Designing a nanobody against a Roadblock/LAMTOR2 domain protein

The target is a Roadblock/LAMTOR2 domain-containing protein from Thermotogae.

Target sequence: MDKLNRDKLESIATKVESLGEDVGLLLRLADTNGRSYGSPLPAEIPELIIALAKSTRSRSSTTIGKDMVYALPVFIEGETLIVIIYGEVREDHSFRLIKHVLERSMV

Starting nanobody, numbered sequentially along the chain: DVQLQASGGGSVQAGGSLRLSCVASQNIEDFDYMGWYRQVPGSQRERVALIFNEYTLYAGSVEGRFTISRDNAKNSIYLQMNNLKPEDSAVYYCRAKSDRTYWGQGTQVTVSS

Folding the sequences together gives this model.
Amino acid sequence: MDKLNRDKLESIATKVESLGEDVGLLLRLADTNGRSYGSPLPAEIPELIIALAKSTRSRSSTTIGKDMVYALPVFIEGETLIVIIYGEVREDHSFRLIKHVLERSMV
Amino acid sequence: DVQLQASGGGSVQAGGSLRLSCVASQNIEDFDYMGWYRQVPGSQRERVALIFNEYTLYAGSVEGRFTISRDNAKNSIYLQMNNLKPEDSAVYYCRAKSDRTYWGQGTQVTVSS
Repeated sequence: MDKLNRDKLESIATKVESLGEDVGLLLRLADTNGRSYGSPLPAEIPELIIALAKSTRSRSSTTIGKDMVYALPVFIEGETLIVIIYGEVREDHSFRLIKHVLERSMV
Repeated sequence: DVQLQASGGGSVQAGGSLRLSCVASQNIEDFDYMGWYRQVPGSQRERVALIFNEYTLYAGSVEGRFTISRDNAKNSIYLQMNNLKPEDSAVYYCRAKSDRTYWGQGTQVTVSS
């Protein structure tokens, strides 16, 4: 049973950031403890939305100033990770695409 | 080795329509997603539309006017472009994404006033 090590998490973070560029969203990867991987977070987010995403297994959101931020739980290789999304998501299918790409097994 | 063959570009007047086609050399259900991008000289390629499973995503500038679709039996995706505007003029590229990125050759779309 494989566990996600730091090298794998950084690789996933690169994939997350590339997906963001492809769909026009600013995406970052974090774990359920709020530790981020890949590029720095453009803004700190409240621990609450990560905790809510973890506990509900559903996306959570808040505003920071006037800006929307989402925490989207994704399930990769038996682990829960959080995709942090900065900015308003106008198409609900964006969340579905993010989960589709990241949760799709390639092993 | 994946090949994407794009076609259907051309010149039309504003308000007109064009349909782009992209044929892949393999089963398109094996990709994570496919889509159409466009580029004007001096700018980066921008997303126009994506398709995955039964879902689609559109750039705001084309929503309501463009429709992406696919035909798995023909290993093809399409872009129906209606009510074309001069700002839609660009080279359009088909893209498929899995662990790797695959691009088709561009097809020019020119919309005149």

None of these binders has been made or tested, and all structures and binding effects are predictions.

The first variant changes the binder at F31→Y in CDR1 and at F52→M and Y55→S in CDR2. Predicted affinity is much lower than for the starting design. Originally, F52 rests on the target's R96, L97 and H100, while Y55 lies against target H93 and hydrogen-bonds to R96. The variant cannot be placed reliably on the target. Losing these rings may matter, but no single change can be blamed.

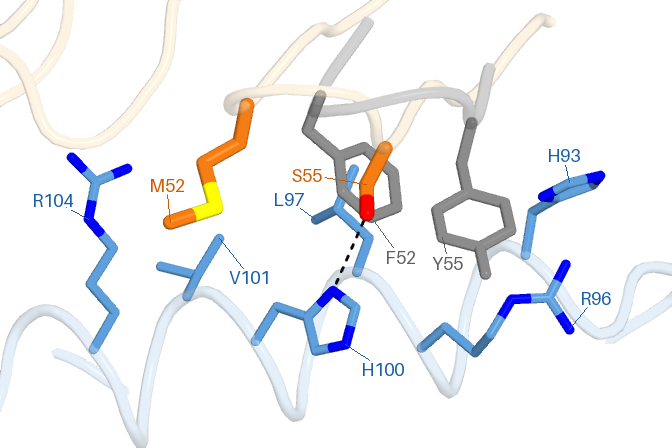
F52→M and Y55→S near target H93, R96, L97 and H100, with old side chains in gray, new ones in orange and target residues in blue. The close-ups each come from a single predicted structure, whose polar contacts are dashed; the text counts only contacts that most of the models share.

Again from the starting design, D32→G, T56→K and L57→I are together predicted to be very damaging. D32 forms a salt bridge with target R104, the backbone of T56 bonds to target H93, and L57 touches target E91, H93 and S94. Glycine cannot keep the salt bridge, but without a dependable model of the new complex the cause remains open.

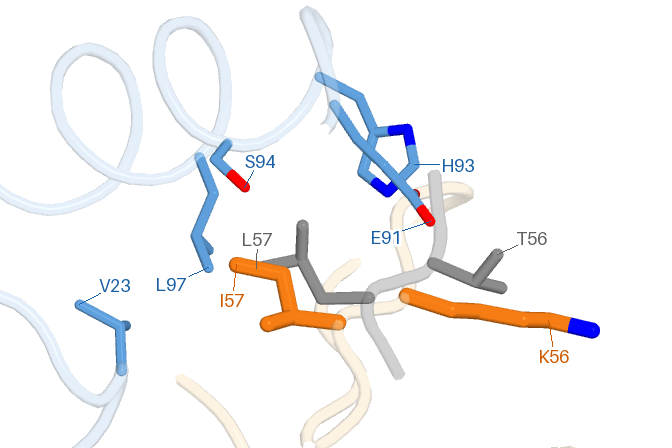
L57→I and T56→K near target V23, E91, H93 and S94.

With F52→A alone, predicted affinity is higher. Alanine only grazes target H100 and V101, but its neighbours gain contacts: L50 with target D22, N53 with target H100, and Y55 with target L97. Some contacts go, including the hydrogen bond from Y55 to target R96. Removing the ring probably lets the rest of CDR2 settle against the target's helices. This variant becomes the current lead.

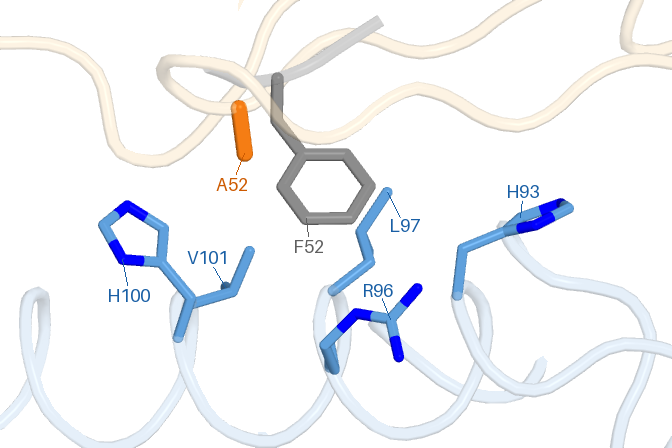
F52→A near target R96, L97, H100 and V101.

Adding Y33→D, L50→F and Y55→S to the current lead is expected to reduce affinity sharply. In CDR1, Y33 covers target L19, D22 and V101 and hydrogen-bonds to D22, which L50 also touches. No trustworthy binding arrangement emerges for the variant. Placing an acid beside target D22 could contribute, as could crowding at position 50 or removing the ring of Y55.

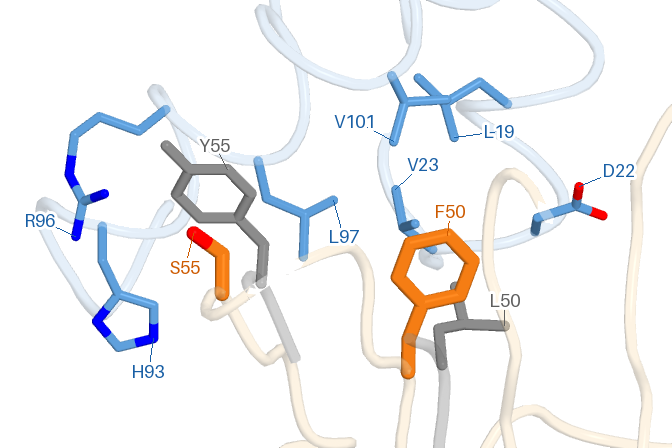
Y55→S and L50→F near target D22, V23, R96 and L97.

The change A52→R is predicted to be very harmful. Arginine reaches target V101 but brings its positive charge close to target R104. Meanwhile F31 loses its backbone hydrogen bond to that arginine, and N53 comes off target H100. Both bulk and repulsion are plausible causes, and the alanine stays.

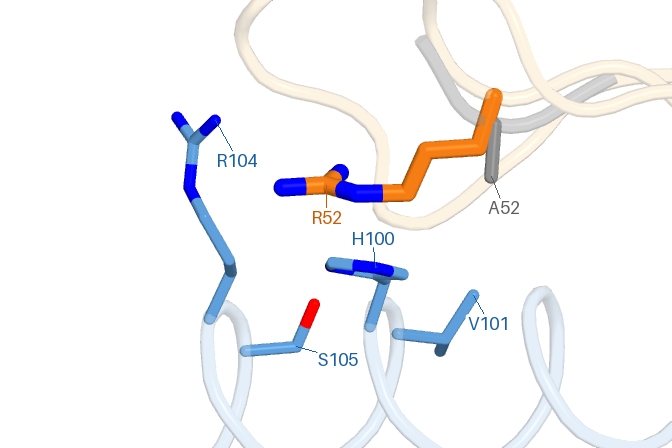
A52→R near target H100, V101 and R104.

For D32→Q, in CDR1, predicted affinity is lower. In the current lead D32 sits against target S105, and glutamine does the same, so the contacts do not explain the drop.

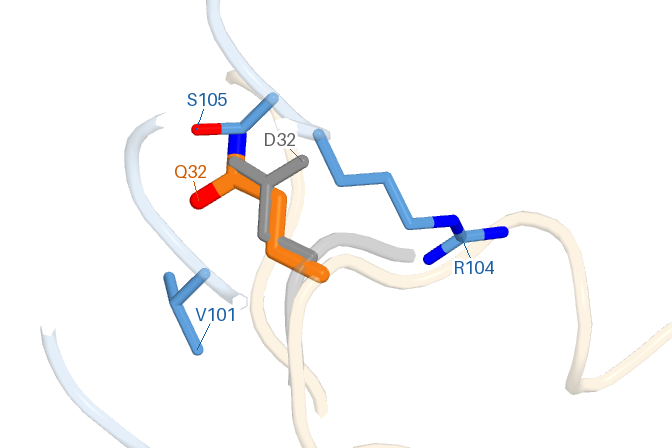
D32→Q near target V101, R104 and S105.

The combination F31→W, Y55→F and R95→D is expected to reduce affinity greatly. Phenylalanine keeps the tyrosine's contacts with target R96, L97 and H100, whereas W31 loses the backbone bond to target R104. In CDR3, the salt bridge from R95 to target D22 gives way to an acid facing an acid. That reversal is the likeliest cause, though it is not isolated, and a new salt bridge from framework R47 to target D22 does not rescue the variant.

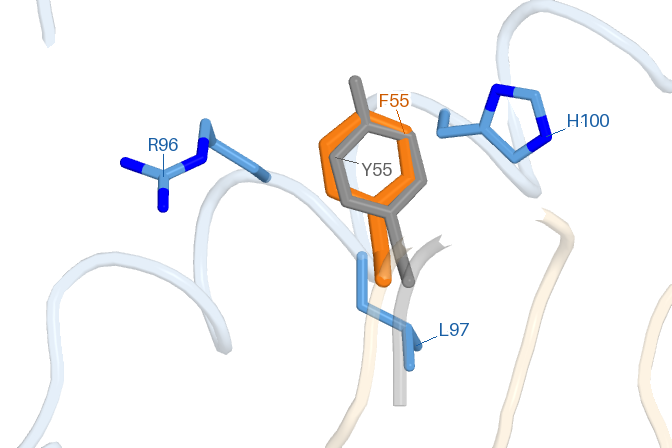
Y55→F near target R96, L97 and H100.

On its own, Y33→A is predicted to be severely damaging. Alanine can neither span target L19 and V101 nor offer a hydroxyl to target D22, and the binder's placement becomes uncertain. Because nothing else changes, this is good evidence that the tyrosine anchors the modelled interface.

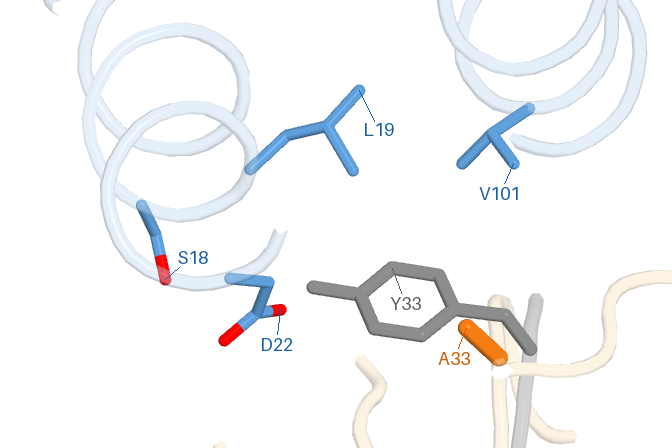
Y33→A near target L19, D22 and V101.

In CDR2, L57→F lowers predicted affinity. Leucine touches target V23, and phenylalanine keeps that contact while adding target S94. The binder's R47 and E63 gain contacts too, so the loss has no obvious explanation there. Perhaps the rigid ring fits less comfortably. More contact need not mean a better design.

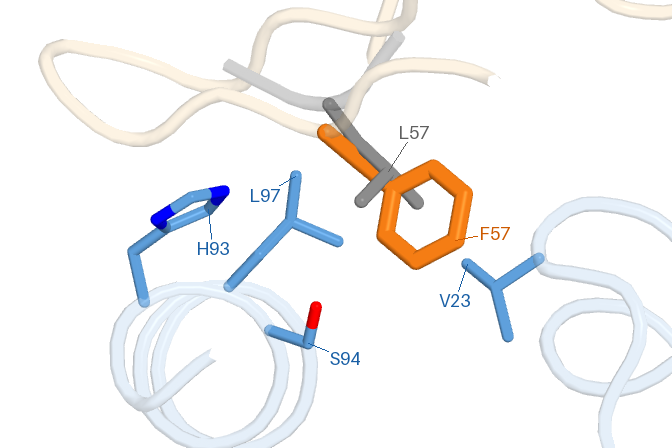
L57→F near target V23, H93, S94 and L97.

The change D32→L is predicted to be harmless but brings no gain, so the current lead stands. Leucine still meets target S105, while R47 gains contact with target V23 and L50 leaves target D22. Since uncharged leucine is tolerated, loss of charge alone is unlikely to explain the earlier glutamine result.

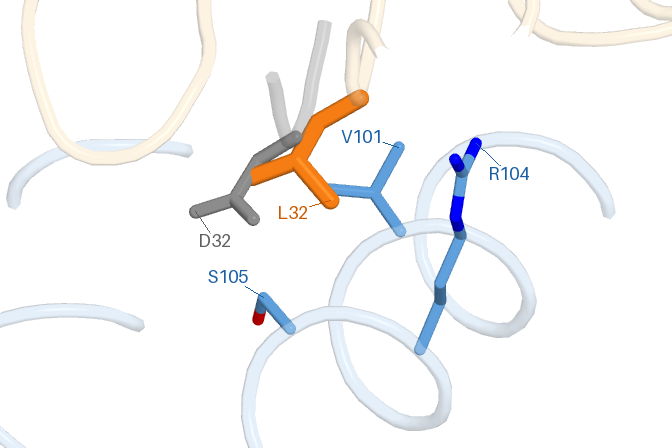
D32→L near target V101, R104 and S105.

Together, E29→M, N53→Y and Y55→L are expected to reduce affinity. Position 29 keeps its backbone bond to target R104, and L55 covers the same target residues as the tyrosine. The visible difference is at position 53, where asparagine lies against target H100 and tyrosine hardly reaches it. This may account for the loss, although the other changes could share in it.

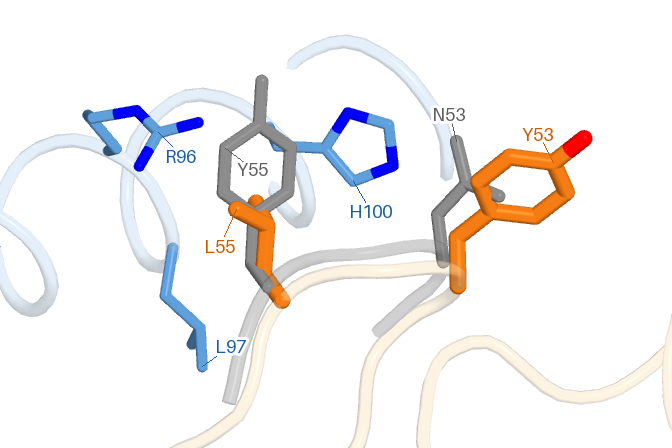
Y55→L and N53→Y near target R96, L97 and H100.

With D30→W in CDR1, predicted affinity is about the same. Aspartate only brushes target R104, while the tryptophan residue makes a backbone hydrogen bond to it. The added bond brings no evident benefit, and the change is not kept.

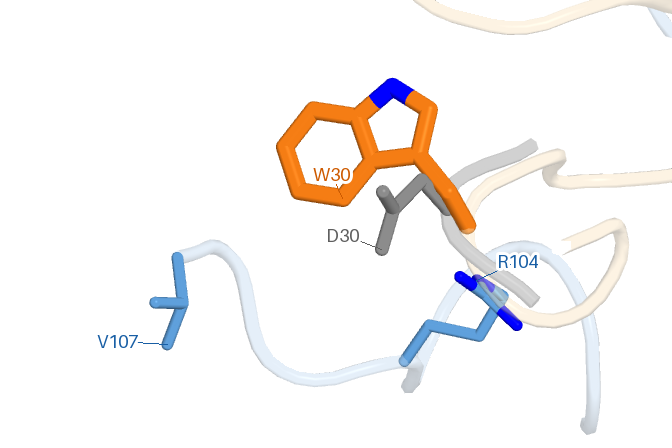
D30→W near target R104 and V107.

The next variant carries N53→D, D99→N and T101→V and is predicted to be advantageous. Where N53 simply touches target H100, D53 hydrogen-bonds to it and forms a salt bridge with target R104. Aspartate is nearly the size of asparagine, so it adds a complementary charge without extra bulk. Binder positions 99 and 101, in CDR3, have no lasting target contact before or after, which makes D53 the likely, though unproven, source of the gain. All three changes enter the current lead.

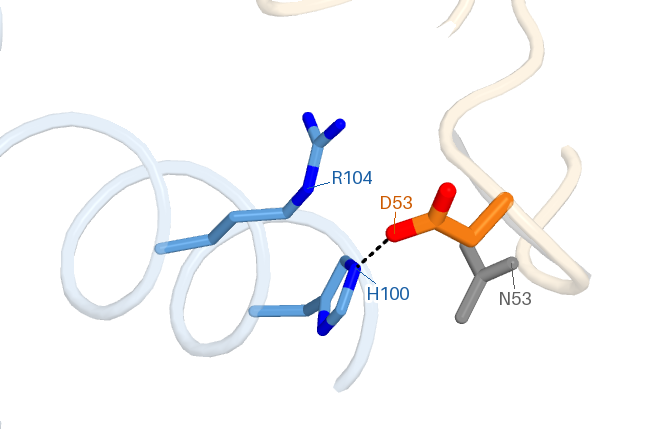
N53→D near target H100 and R104.

In CDR3, K97→R leaves predicted affinity essentially unchanged. Lysine skims target S18, whereas arginine forms a salt bridge with target D22. However, L50 loses its contact with that same aspartate, so the effects may cancel. The current lead keeps its lysine.

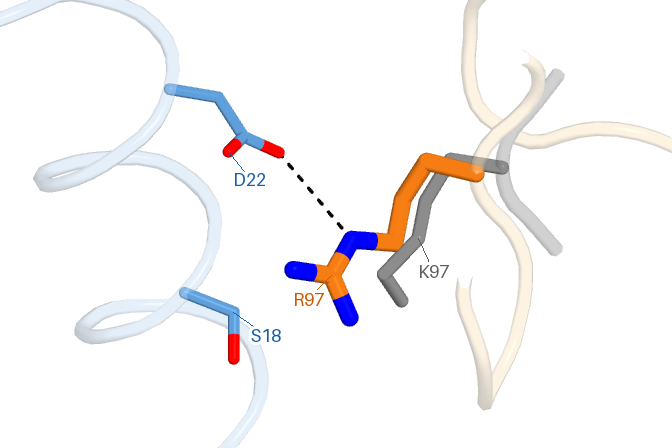
K97→R near target S18 and D22.

Restoring the original residue with A52→F makes predicted affinity much lower. The ring lies on target H100 and V101, but D53 no longer nestles against target H100 and R104. With the arginine result, this suggests that position 52 needs to be small so that its neighbour can reach the helix.

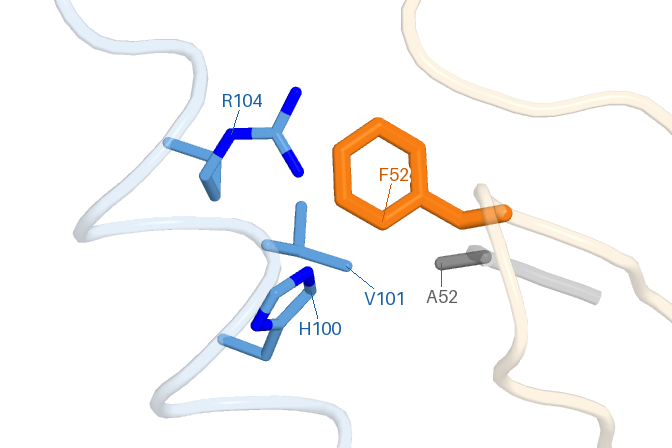
A52→F near target H100, V101 and R104.

The changes Y33→H, L50→A and D53→Q are jointly predicted to be very harmful. They replace the anchoring tyrosine, trim the leucine lying on target D22 and V23, and remove the charge paired with target R104. The resulting complex is too uncertain to interpret, and any of these losses could contribute.

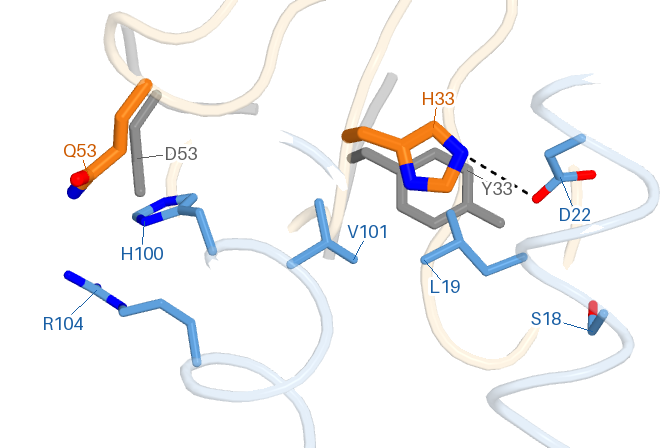
Y33→H and D53→Q near target L19, D22, H100 and R104.

A variant with E29→N, E54→G and N99→D is predicted to be tolerated, with no real gain, and is not carried forward. The backbone bond from position 29 to target R104 again survives a new side chain, and positions 54 and 99 make no stable contact. Reversing the change at 99 at no apparent cost supports the view that D53 drives the earlier improvement.

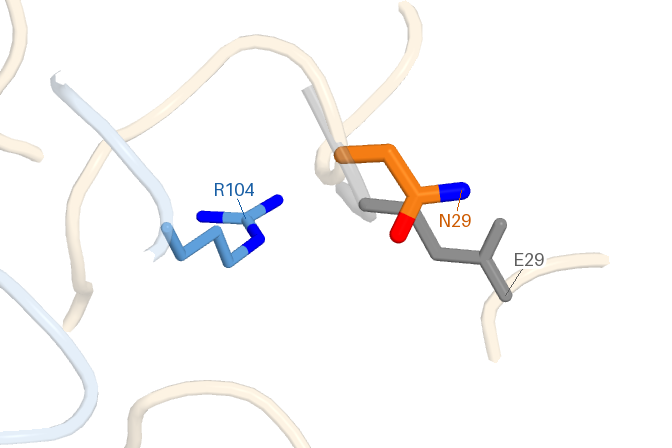
E29→N near target R104.

Combining L57→I, K97→R and S98→D is expected to enhance affinity. L57 touches target V23 and S94, while isoleucine meets target V23, H93 and L97, a more hydrophobic set of partners. The binder's R97 forms a salt bridge with target D22 and now also hydrogen-bonds to target S18. Position 98 has no persistent contact either way. Since K97→R alone makes little difference, the gain presumably needs one or both of the other changes. This variant becomes the current lead.

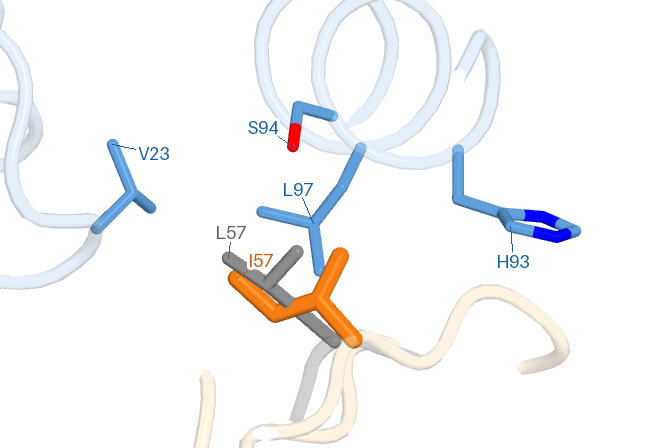
L57→I near target V23, H93, S94 and L97.

With D53→W, Y55→Q and I57→T, predicted affinity is far lower. Tryptophan still touches target H100 and R104 but makes neither the hydrogen bond nor the salt bridge. Glutamine keeps the tyrosine's partners without its broad ring, and threonine trades target V23 and H93 for a hydrogen bond to target S94. F31 also loses its backbone bond to target R104. Lost charge pairing and reduced hydrophobic contact probably both contribute.

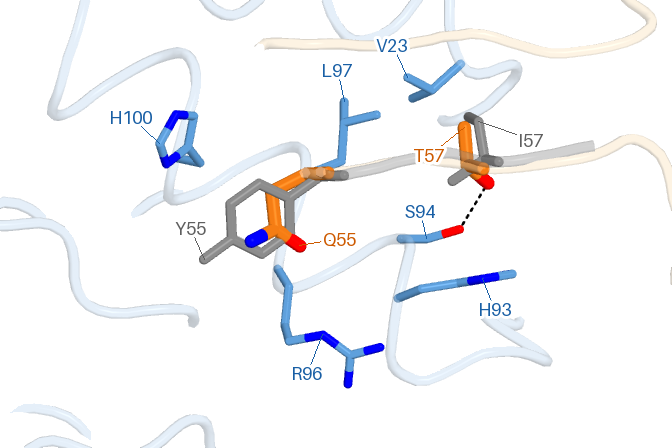
Y55→Q and I57→T near target V23, S94, R96, L97 and H100.

The best design overall carries F52→A, N53→D, L57→I, K97→R, S98→D, D99→N and T101→V. Its predicted affinity is much higher than that of the start, and its interface is modelled with confidence.

Final sequence: DVQLQASGGGSVQAGGSLRLSCVASQNIEDFDYMGWYRQVPGSQRERVALIADEYTIYAGSVEGRFTISRDNAKNSIYLQMNNLKPEDSAVYYCRARDNRVYWGQGTQVTVSS

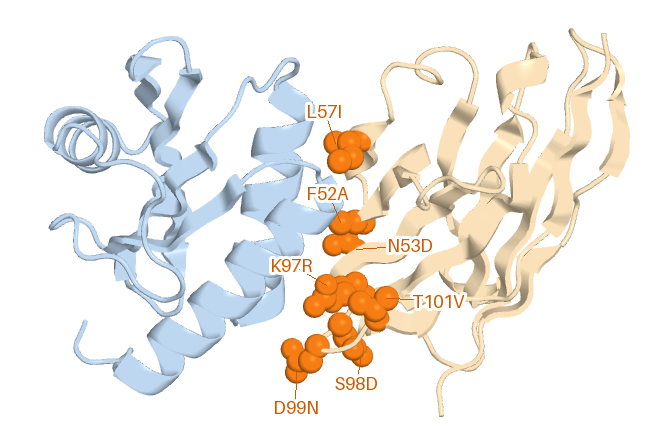
The whole final complex, with the target in pale blue, the binder in pale orange and side chains that differ from the start as orange spheres.

The predictions favor a binder that covers the target's hydrophobic L19, V23, L97 and V101 and pairs with the charges on either side. Tyrosine at binder position 33 is the clearest anchor, and alanine at 52 appears to give CDR2 room to fit. Aspartate at 53 complements target H100 and R104, while arginines at 95 and 97 face target D22. Leucine at 50, tyrosine at 55 and isoleucine at 57 complete the packing. Support for these charged and packing residues comes from combined changes, so their individual roles are less certain. Binder positions 29, 30, 54 and 99 appear more permissive.

The predictions disfavor bulk at 52, removal of the tyrosine at 33, phenylalanine at 57 and glutamine at 32. They also argue against placing an acid beside target D22 or a positive charge beside target R104.